# Reading a Nanobody Interface on a PIN-like Protein

The target is a DUF5615 family PIN-like protein from the Bacteroidota/Chlorobiota group.

Target sequence: MVRFLVDANLPKYFSFWSSDEYLHVSDLGTDLLDSQTWTYAKNNQLTIISKDSDFSARIINKEPPPKVIHVKIGNMKIGELYDFIGKRWEEILEMNTKCKLVKAYSDKILGVD

Starting nanobody, numbered sequentially along the chain: EVQLLESGGGLVQPGGSLRLSCAASGRTSSIYSMGWFRQAPGKGREFVATIDINRGGAYYGDSVKGRFTISRDNSKNTAYLQMNSLRAEDTAVYYCAAGTNPYLVSPNAAEYDYWGQGTQVTVSS

A model of the two together, with the target as the first chain:
Amino acid sequence: MVRFLVDANLPKYFSFWSSDEYLHVSDLGTDLLDSQTWTYAKNNQLTIISKDSDFSARIINKEPPPKVIHVKIGNMKIGELYDFIGKRWEEILEMNTKCKLVKAYSDKILGVD
Amino acid sequence: EVQLLESGGGLVQPGGSLRLSCAASGRTSSIYSMGWFRQAPGKGREFVATIDINRGGAYYGDSVKGRFTISRDNSKNTAYLQMNSLRAEDTAVYYCAAGTNPYLVSPNAAEYDYWGQGTQVTVSS
């Protein structure tokens, strides 16, 4: 069952989200607008994973669904991204159950209600 | 080194089904993805399907999506390609491929380090 919608600014063929829990926005269409991505996630009760502030800014004045995981780690090589996500994912998911927005930095994980 | 052995190819009528197998041997602990590519006479190699060995996620080429299913049995170091609703344009030599990159599960042939010898699939009435 799909739980996450991965934004275009994160790699599609990344092994960490190769399971059936993840959908990449490129699977929905070419060049989707942020509003279209938001609407899809809302209608399907998904959590958006993105590197950009667009969705994290949008959720501030809204109620879930969707929820947002904002990955604020800058540009990394794919192996560095894998290691970061692998170290933090359990903590991020736990916070995602409690918070509409999770901000994941290189040194900390912050939840926003 | 890793060796890949394909099996299950053959002649089938349009609309029929085949199941391909790819058994890996040797240093199989280095394999993170297994996939299938195909090549018809006079054409380039085309991506068919790939699967993440550990996480189980799969990707499909547009021409086979909905008709083909890739799976794996890690206890046998084997990947399978179930091919349903076969068409004449599916006729090709099918090659199994294995990738050693732990971070990517990719449709790009350049990401695959080991290749089988190929098995012929012919769809003809």

Nothing here was measured in a laboratory: the structures and the effects on binding alike are computational predictions.

## CDR2 and CDR3 around the target's S15

Step 1 combined three mutations, R55G and G57L in CDR2 and P107A in CDR3. In the starting design, the R55 side chain hydrogen-bonded to the backbone of the target's S15 and to the target's Y82, and lay against the target's F16. G57 shared a backbone-to-backbone hydrogen bond with the target's S18, and P107 rested on the target's Y13. The combination was predicted to be strongly deleterious, so the starting design remained the best design so far. The model settled on no reliable placement, leaving no new contacts to describe. One likely factor is that glycine has no side chain with which to replace arginine's contacts, though the three mutations were not separated.

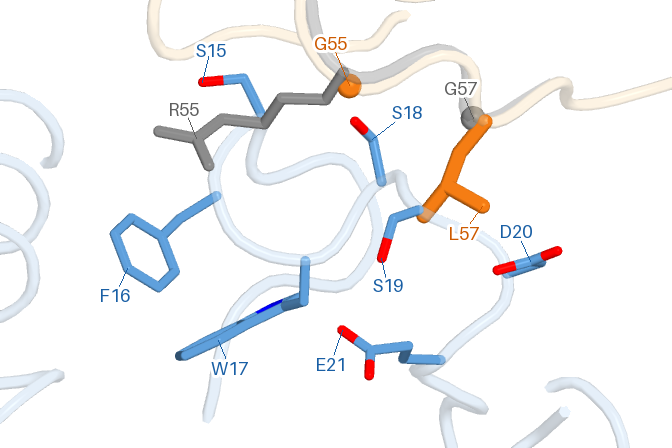
Close-up of R55G and G57L laid onto the earlier design's pose, with old side chains gray, new ones orange and target residues, including S15, F16 and S18, blue. In every panel, a dashed line is a polar contact in that particular model; the text follows the consensus of the predictions, so the two can differ.

Step 2 stayed within CDR3 and paired V105L with P107I. V105 made a backbone-to-backbone hydrogen bond with the target's Y13 and touched the target's S15, while P107 again sat against Y13. Predicted affinity was much lower, and the pair was dropped. The new side chains had no dependable modelled position. Both replacements are hydrophobic, so a loss of greasy character does not explain the result; the contacts leave the cause open.

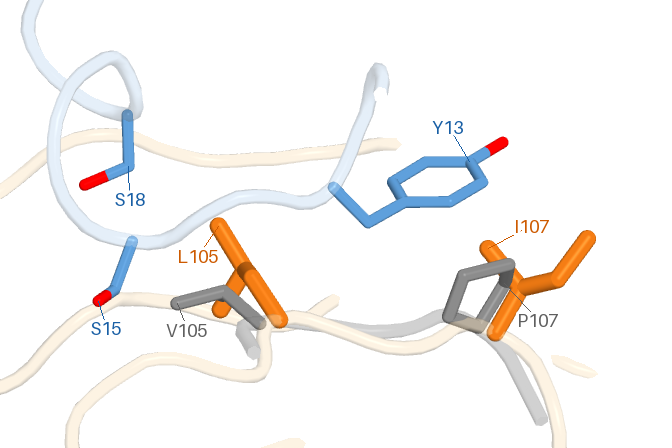
Close-up of V105L and P107I laid onto the earlier design's pose, with the target's Y13, S15 and S18.

Step 3 joined D52W in CDR2 to Y103F in CDR3. D52 hydrogen-bonded to the target's S18 and touched it. Y103 was the busiest CDR3 residue: its backbone hydrogen-bonded to the target's S15, and its side chain covered the target's I78, G79 and Y82. This step, too, was predicted to be strongly deleterious, and the best design so far did not change. No trustworthy pose emerged. D52W exchanged a small, charged side chain for a bulky aromatic one, which may have fitted poorly beside S18, but Y103F changed at the same time and could have contributed.

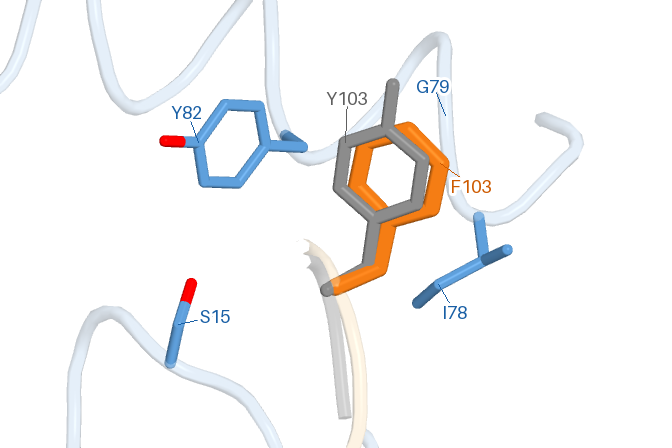
Close-up of Y103F, with the target's S15, I78, G79 and Y82.

Step 4 made three CDR3 mutations: L104V, S106N and P107A. L104 leaned on the target's I78, S106 made only slight contact with the target's Y13, and P107 lay against that same Y13. The predicted affinity fell far below that of the best design so far, which was kept. Again the model offered no firm placement. Valine and alanine are smaller than the residues they replaced, so lost contact area is a reasonable inference, but not one that can be pinned on either mutation.

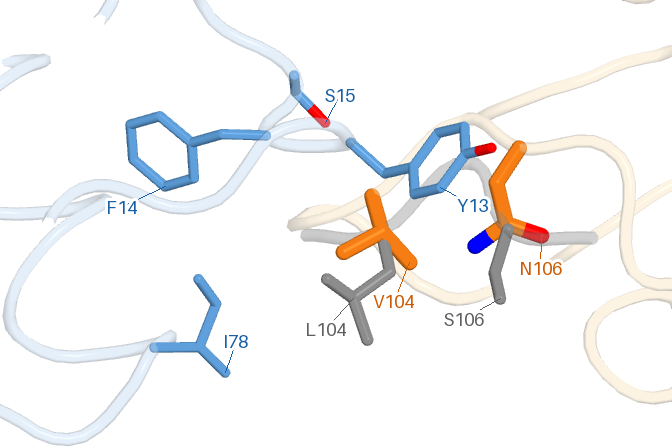
Close-up of L104V and S106N, with the target's Y13, F14, S15 and I78.

## The helix at I78–Y82 and the loop at F16–S18

Step 5 tested Y103L with L104Q. The binder's Y103 still spanned the target's I78, G79 and Y82 while its backbone held S15, and L104 still rested on I78. The model judged the pair strongly deleterious, and neither mutation was carried forward. New contacts could not be assigned. Y103L removed an aromatic ring and L104Q placed a polar group where a hydrophobic one had met I78; either change, or both, may have weakened this patch.

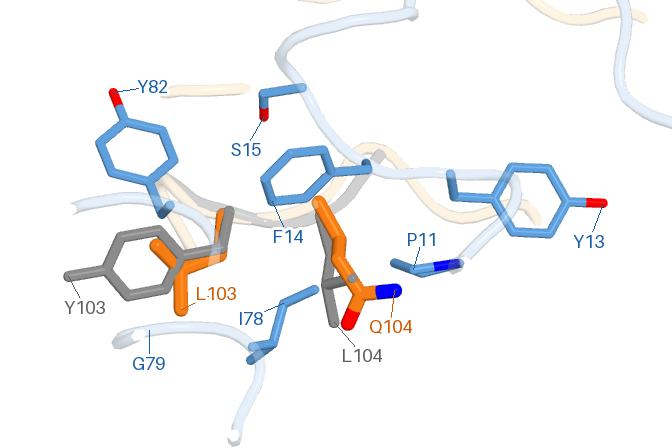
Close-up of Y103L and L104Q, with target residues including Y13, S15, I78, G79 and Y82.

Step 6 returned to CDR2 with D52F and G56S. D52 supplied the hydrogen bond to the target's S18, and G56 only grazed that serine. Predicted affinity dropped sharply, so D52 and G56 stayed. The interface was not confidently modelled. Phenylalanine cannot provide the side-chain hydrogen bond that aspartate made, which is a plausible part of the loss, although G56S was never tested alone.

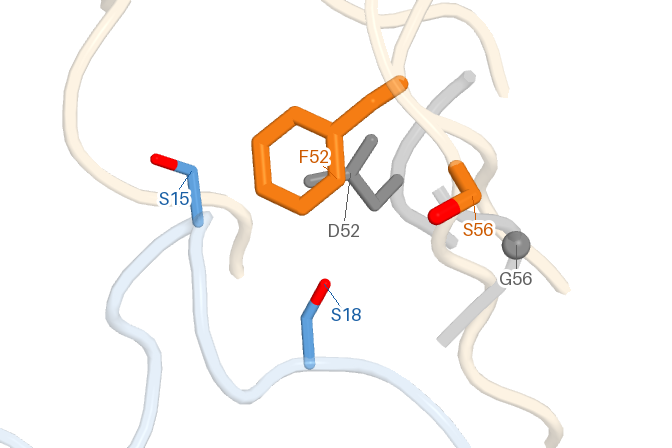
Close-up of D52F and G56S, with the target's S15 and S18.

Step 7 introduced R55V and G57S. R55 linked the target's S15, F16 and Y82, and G57 made its backbone hydrogen bond to the target's S18. Together the mutations were predicted to be strongly deleterious, leaving the best design so far as it was. There was no reliable pose from which to read new contacts. Valine is short and uncharged, so it could not have reproduced arginine's hydrogen bonds; how much G57S added is unknown.

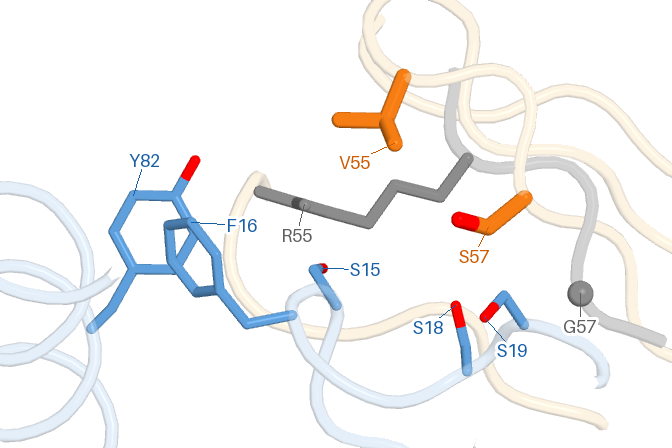
Close-up of R55V and G57S, with the target's S15, F16, S18, S19 and Y82.

Step 8 kept G57S but paired it with P107Q. The residues replaced were the glycine bonded through its backbone to the target's S18 and the proline resting on the target's Y13. Much lower affinity was predicted, and both original residues were retained. The model did not place the variant securely. P107Q exchanged a compact, nonpolar residue for a longer polar one, possibly a poorer match to Y13's ring, but G57S may equally have mattered.

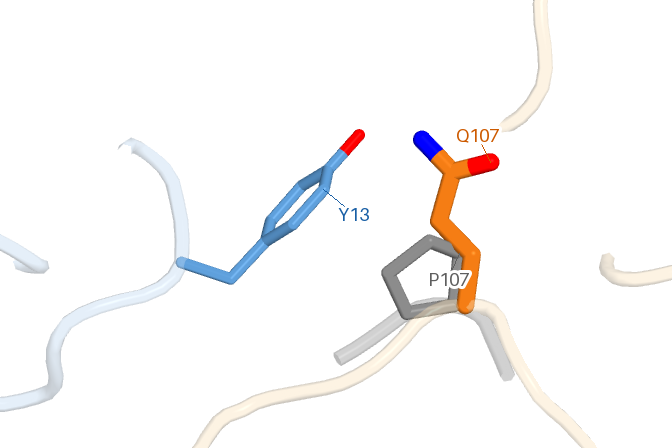
Close-up of P107Q laid onto the earlier design's pose, with the target's Y13.

Step 9 combined R55L with P107D. R55 had its hydrogen bonds to the target's S15 and Y82 and its contact with F16; P107 had its contact with Y13. The outcome was predicted to be strongly deleterious, and the best design so far stood. No new contacts could be stated with confidence. Leucine offers hydrophobic bulk but no hydrogen-bonding group, which may be why it was no substitute for R55. P107D also put a negative charge near Y13, so the blame cannot be divided.

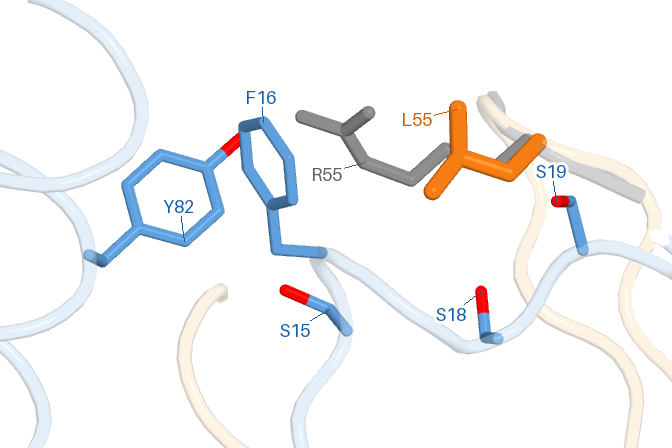
Close-up of R55L laid onto the earlier design's pose, with the target's S15, F16, S18, S19 and Y82.

## Positions 59 and 104, and the loops beside them

Step 10 brought together D52N, Y59F and L104I. D52 hydrogen-bonded to the target's S18. The Y59 side chain hydrogen-bonded to the backbone of the target's K12 and touched K12 and Y13, while L104 met I78. The set was predicted to be about neutral, and the best design so far was kept. N52 hydrogen-bonded to S18 and to the backbone of S15; F59 lost the bond to K12 but touched Y13 and S18; I104 reached both Y13 and I78. S106 also rested more firmly on Y13. These gains and losses may roughly have cancelled.

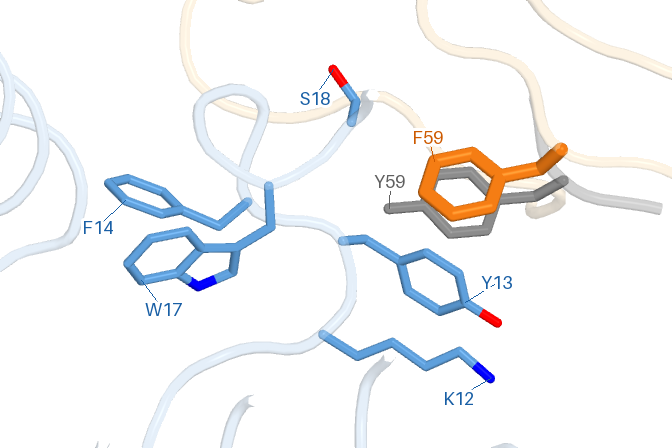
Close-up of Y59F, with the target's K12, Y13, F14, W17 and S18.

Step 11 put lysine at two positions, Y59K and L104K. Y59 had its contacts with the target's K12 and Y13, and L104 its contact with I78. The pair was predicted to be beneficial, and this variant became the best design so far. K59 formed a salt bridge with the target's D20, and the neighbouring A58 and Y60 gained backbone hydrogen bonds to D20. K104 touched Y13 and made a backbone hydrogen bond to S15. In exchange, D52 and G57 lost their hydrogen bonds to S18, and R55 lost its bond to the backbone of S15. The opposite charges of K59 and D20 are the likeliest source of the gain, though L104K was not separated from it.

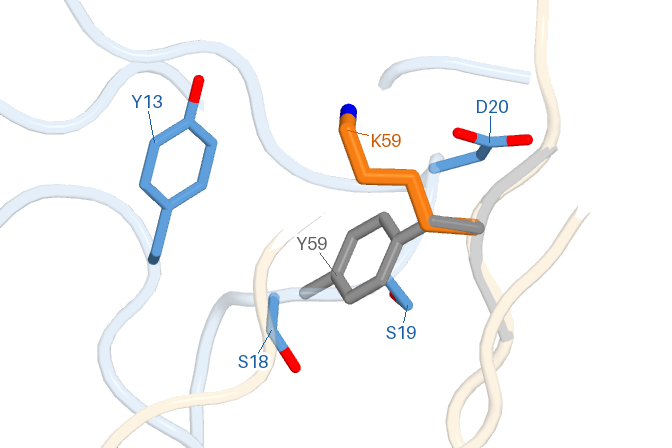
Close-up of Y59K, with the old binder laid onto the new pose and the target's Y13, S18, S19 and D20.

Step 12 applied D52I, V105I and P107K to this new background. D52 now made only marginal contact with the target's S15. V105 kept its backbone bond to Y13 and touched S15 and S18, and P107 still sat on Y13. Predicted affinity was far lower, so all three mutations were left behind. No confident arrangement was found. Since D52 had little contact left to lose and V105I is a mild change, the contacts do not show which mutation did the damage.

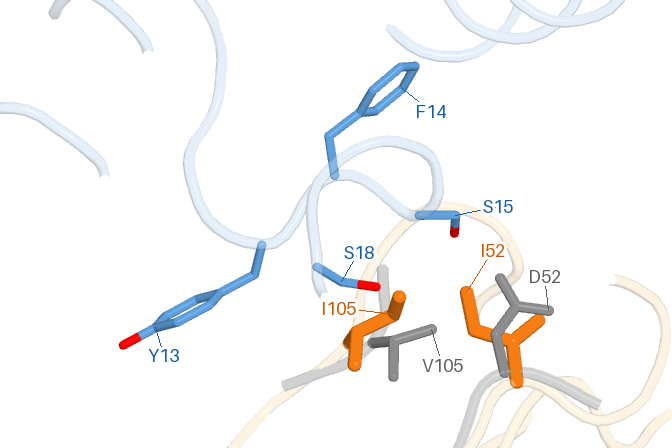
Close-up of D52I and V105I laid onto the earlier design's pose, with the target's Y13, F14, S15 and S18.

Step 13 paired G57E with Y103G. G57 was now only lightly in contact with the target's S19, whereas Y103 still covered I78, G79 and Y82 and hydrogen-bonded to S15 through its backbone. The pair was predicted to be strongly deleterious and was not adopted. Its contacts could not be modelled reliably. Glycine leaves nothing to cover the helix where tyrosine's ring had been, a probable cause of at least part of the loss, with G57E's new charge as a possible second.

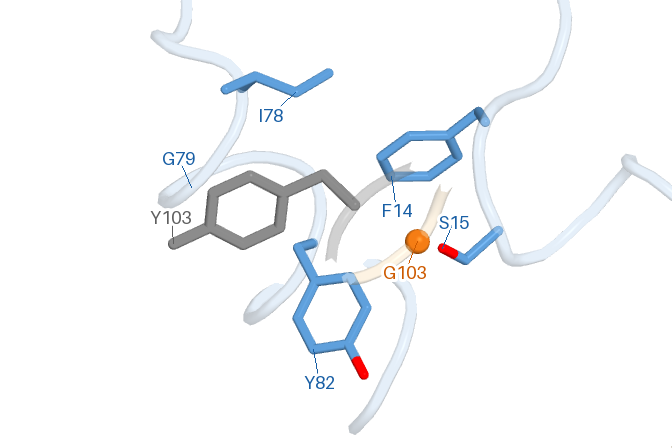
Close-up of Y103G laid onto the earlier design's pose, with the target's F14, S15, I78, G79 and Y82.

## The CDR3 stretch from 102 to 106

Step 14 changed K104F and S106R. K104 touched the target's Y13 and hydrogen-bonded to S15 through its backbone; S106 lay against Y13. Higher affinity was predicted, and the double mutant became the best design so far. F104 contacted Y13, F14 and I78, and R106 remained on Y13. The backbone bond from K104 to S15 disappeared, as did one of Y103's two backbone bonds to S15. A large aromatic side chain suits a patch containing Y13, F14 and I78, which may have outweighed those losses, but S106R arrived in the same step.

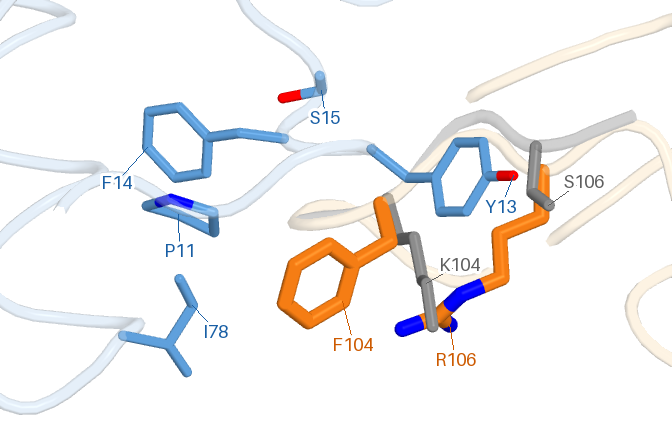
Close-up of K104F and S106R, with the target's P11, Y13, F14, S15 and I78.

Step 15 tested Y103E together with R106G. Y103 retained one backbone bond to the target's S15 and its cover over I78, G79 and Y82; R106 touched Y13. The prediction was strongly deleterious, and Y103 and R106 were kept. The model gave no dependable pose. Glutamate replaced an aromatic surface with a negative charge beside largely nonpolar neighbours, a likely problem, while R106G also removed a side chain from Y13.

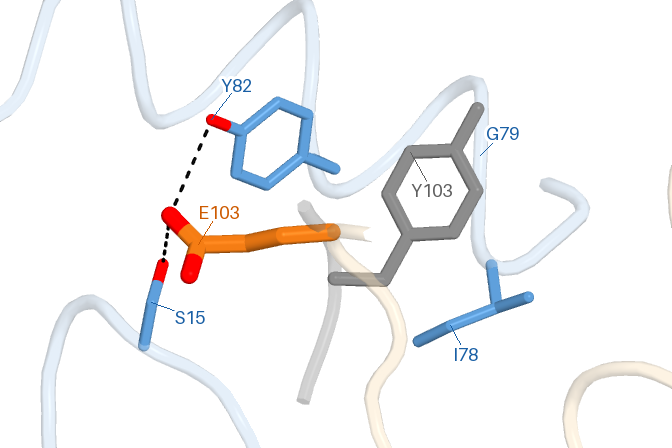
Close-up of Y103E, with the target's S15, I78, G79 and Y82.

Step 16 joined Y103F to V105R. Y103 had the same contacts as before, and V105 combined its backbone bond to the target's Y13 with contacts to S15 and S18. Much lower affinity was predicted, and the best design so far was unchanged. No new contacts could be trusted. V105R put a long, charged side chain in place of a compact hydrophobic one, which may have disturbed the fit; the part played by the missing tyrosine hydroxyl cannot be judged.

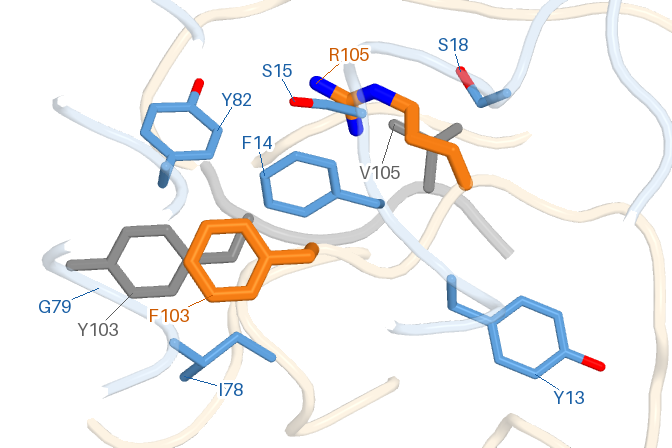
Close-up of Y103F and V105R, with target residues including Y13, S15, S18, I78 and Y82.

Step 17 included one CDR2 mutation, I53L, and two in CDR3, P102M and V105I. I53 had no steady contact with the target. P102 made a backbone hydrogen bond to the target's S15, and V105 bonded to Y13 through its backbone while touching S15 and S18. The trio was predicted to be beneficial and became the best design so far. M102 kept the bond to S15 and added contact with Y82. I105 kept its bond to Y13 and its contact with S15 but lost S18, and R55 gained a hydrogen bond to Y82. Methionine's longer hydrophobic side chain probably helped through Y82, though the three effects were not isolated.

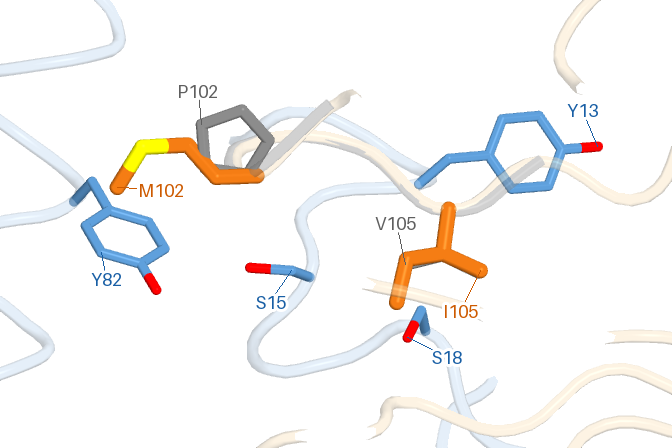
Close-up of P102M and V105I, with the target's Y13, S15, S18 and Y82.

Step 18 made G57F and I105T. G57 only skimmed the target's S19, and I105 held Y13 through its backbone and touched S15. The pair was predicted to be strongly deleterious, and the previous design was retained. Here the new contacts could be read: F57 reached F16 and S19, T105 kept the bond to Y13 but lost contact with S15, and R55 lost its hydrogen bond to S15. Y103 and F104 each gained a backbone bond to S15. Threonine is more polar than isoleucine, and that may have cost some hydrophobic contact, but the listed contacts do not fully account for so large a drop.

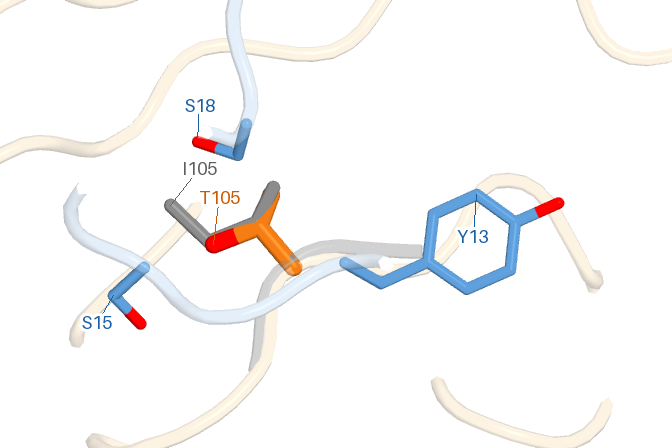
Close-up of I105T, with the target's Y13, S15 and S18.

The overall best was therefore the design from step 17, with a predicted affinity much higher than that of the starting design. It carries I53L, Y59K, P102M, L104F, V105I and S106R.

Final nanobody sequence: EVQLLESGGGLVQPGGSLRLSCAASGRTSSIYSMGWFRQAPGKGREFVATIDLNRGGAKYGDSVKGRFTISRDNSKNTAYLQMNSLRAEDTAVYYCAAGTNMYFIRPNAAEYDYWGQGTQVTVSS

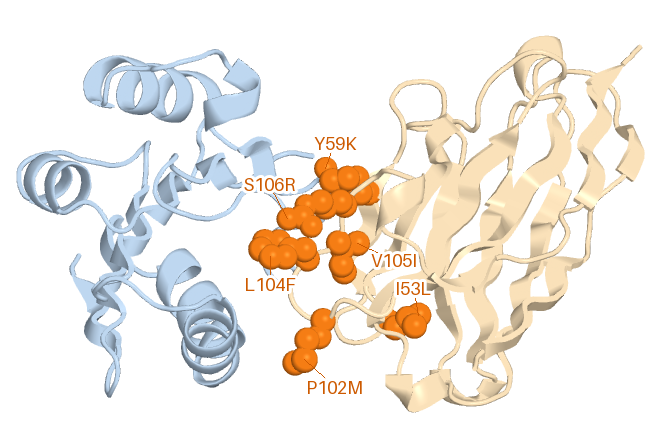
The whole final complex, with the target pale blue, the binder pale orange and the side chains that differ from the start shown as orange spheres.

## What this target wants from a binder

The predictions favor a CDR3 that covers the target's Y13, S15 and the I78–Y82 helix. Position 103 is best kept as tyrosine: phenylalanine, leucine, glycine and glutamate all appeared only in strongly deleterious steps, though always with a partner mutation. At 104, a large aromatic side chain is favored beside Y13, F14 and I78. Lysine was also accepted there in an earlier background, so the position is not strictly hydrophobic. Isoleucine at 105 belongs to the final design, yet it also appeared in a failed combination; arginine and threonine there came only with large predicted losses. Methionine at 102 and arginine at 106 are supported, but only as parts of successful groups.

In CDR2, the predictions favor a positive charge at 59 to meet the target's D20, and arginine at 55 for S15, F16 and Y82. Glycine, valine and leucine at 55 all accompanied large losses. G57 and P107 are best left alone, since every combination that changed either one was strongly deleterious, even though neither was tested by itself. Position 52 calls for caution with large or hydrophobic replacements, while asparagine was tolerated in a neutral step.

The broader lesson is to match charge with charge at D20 and aromatic or hydrophobic surface with the Y13 and I78 patch, and to avoid giving up the tyrosine at 103 or the arginine at 55. Because the mutations were made in groups, these remain predicted preferences, and single changes would be needed to separate their effects.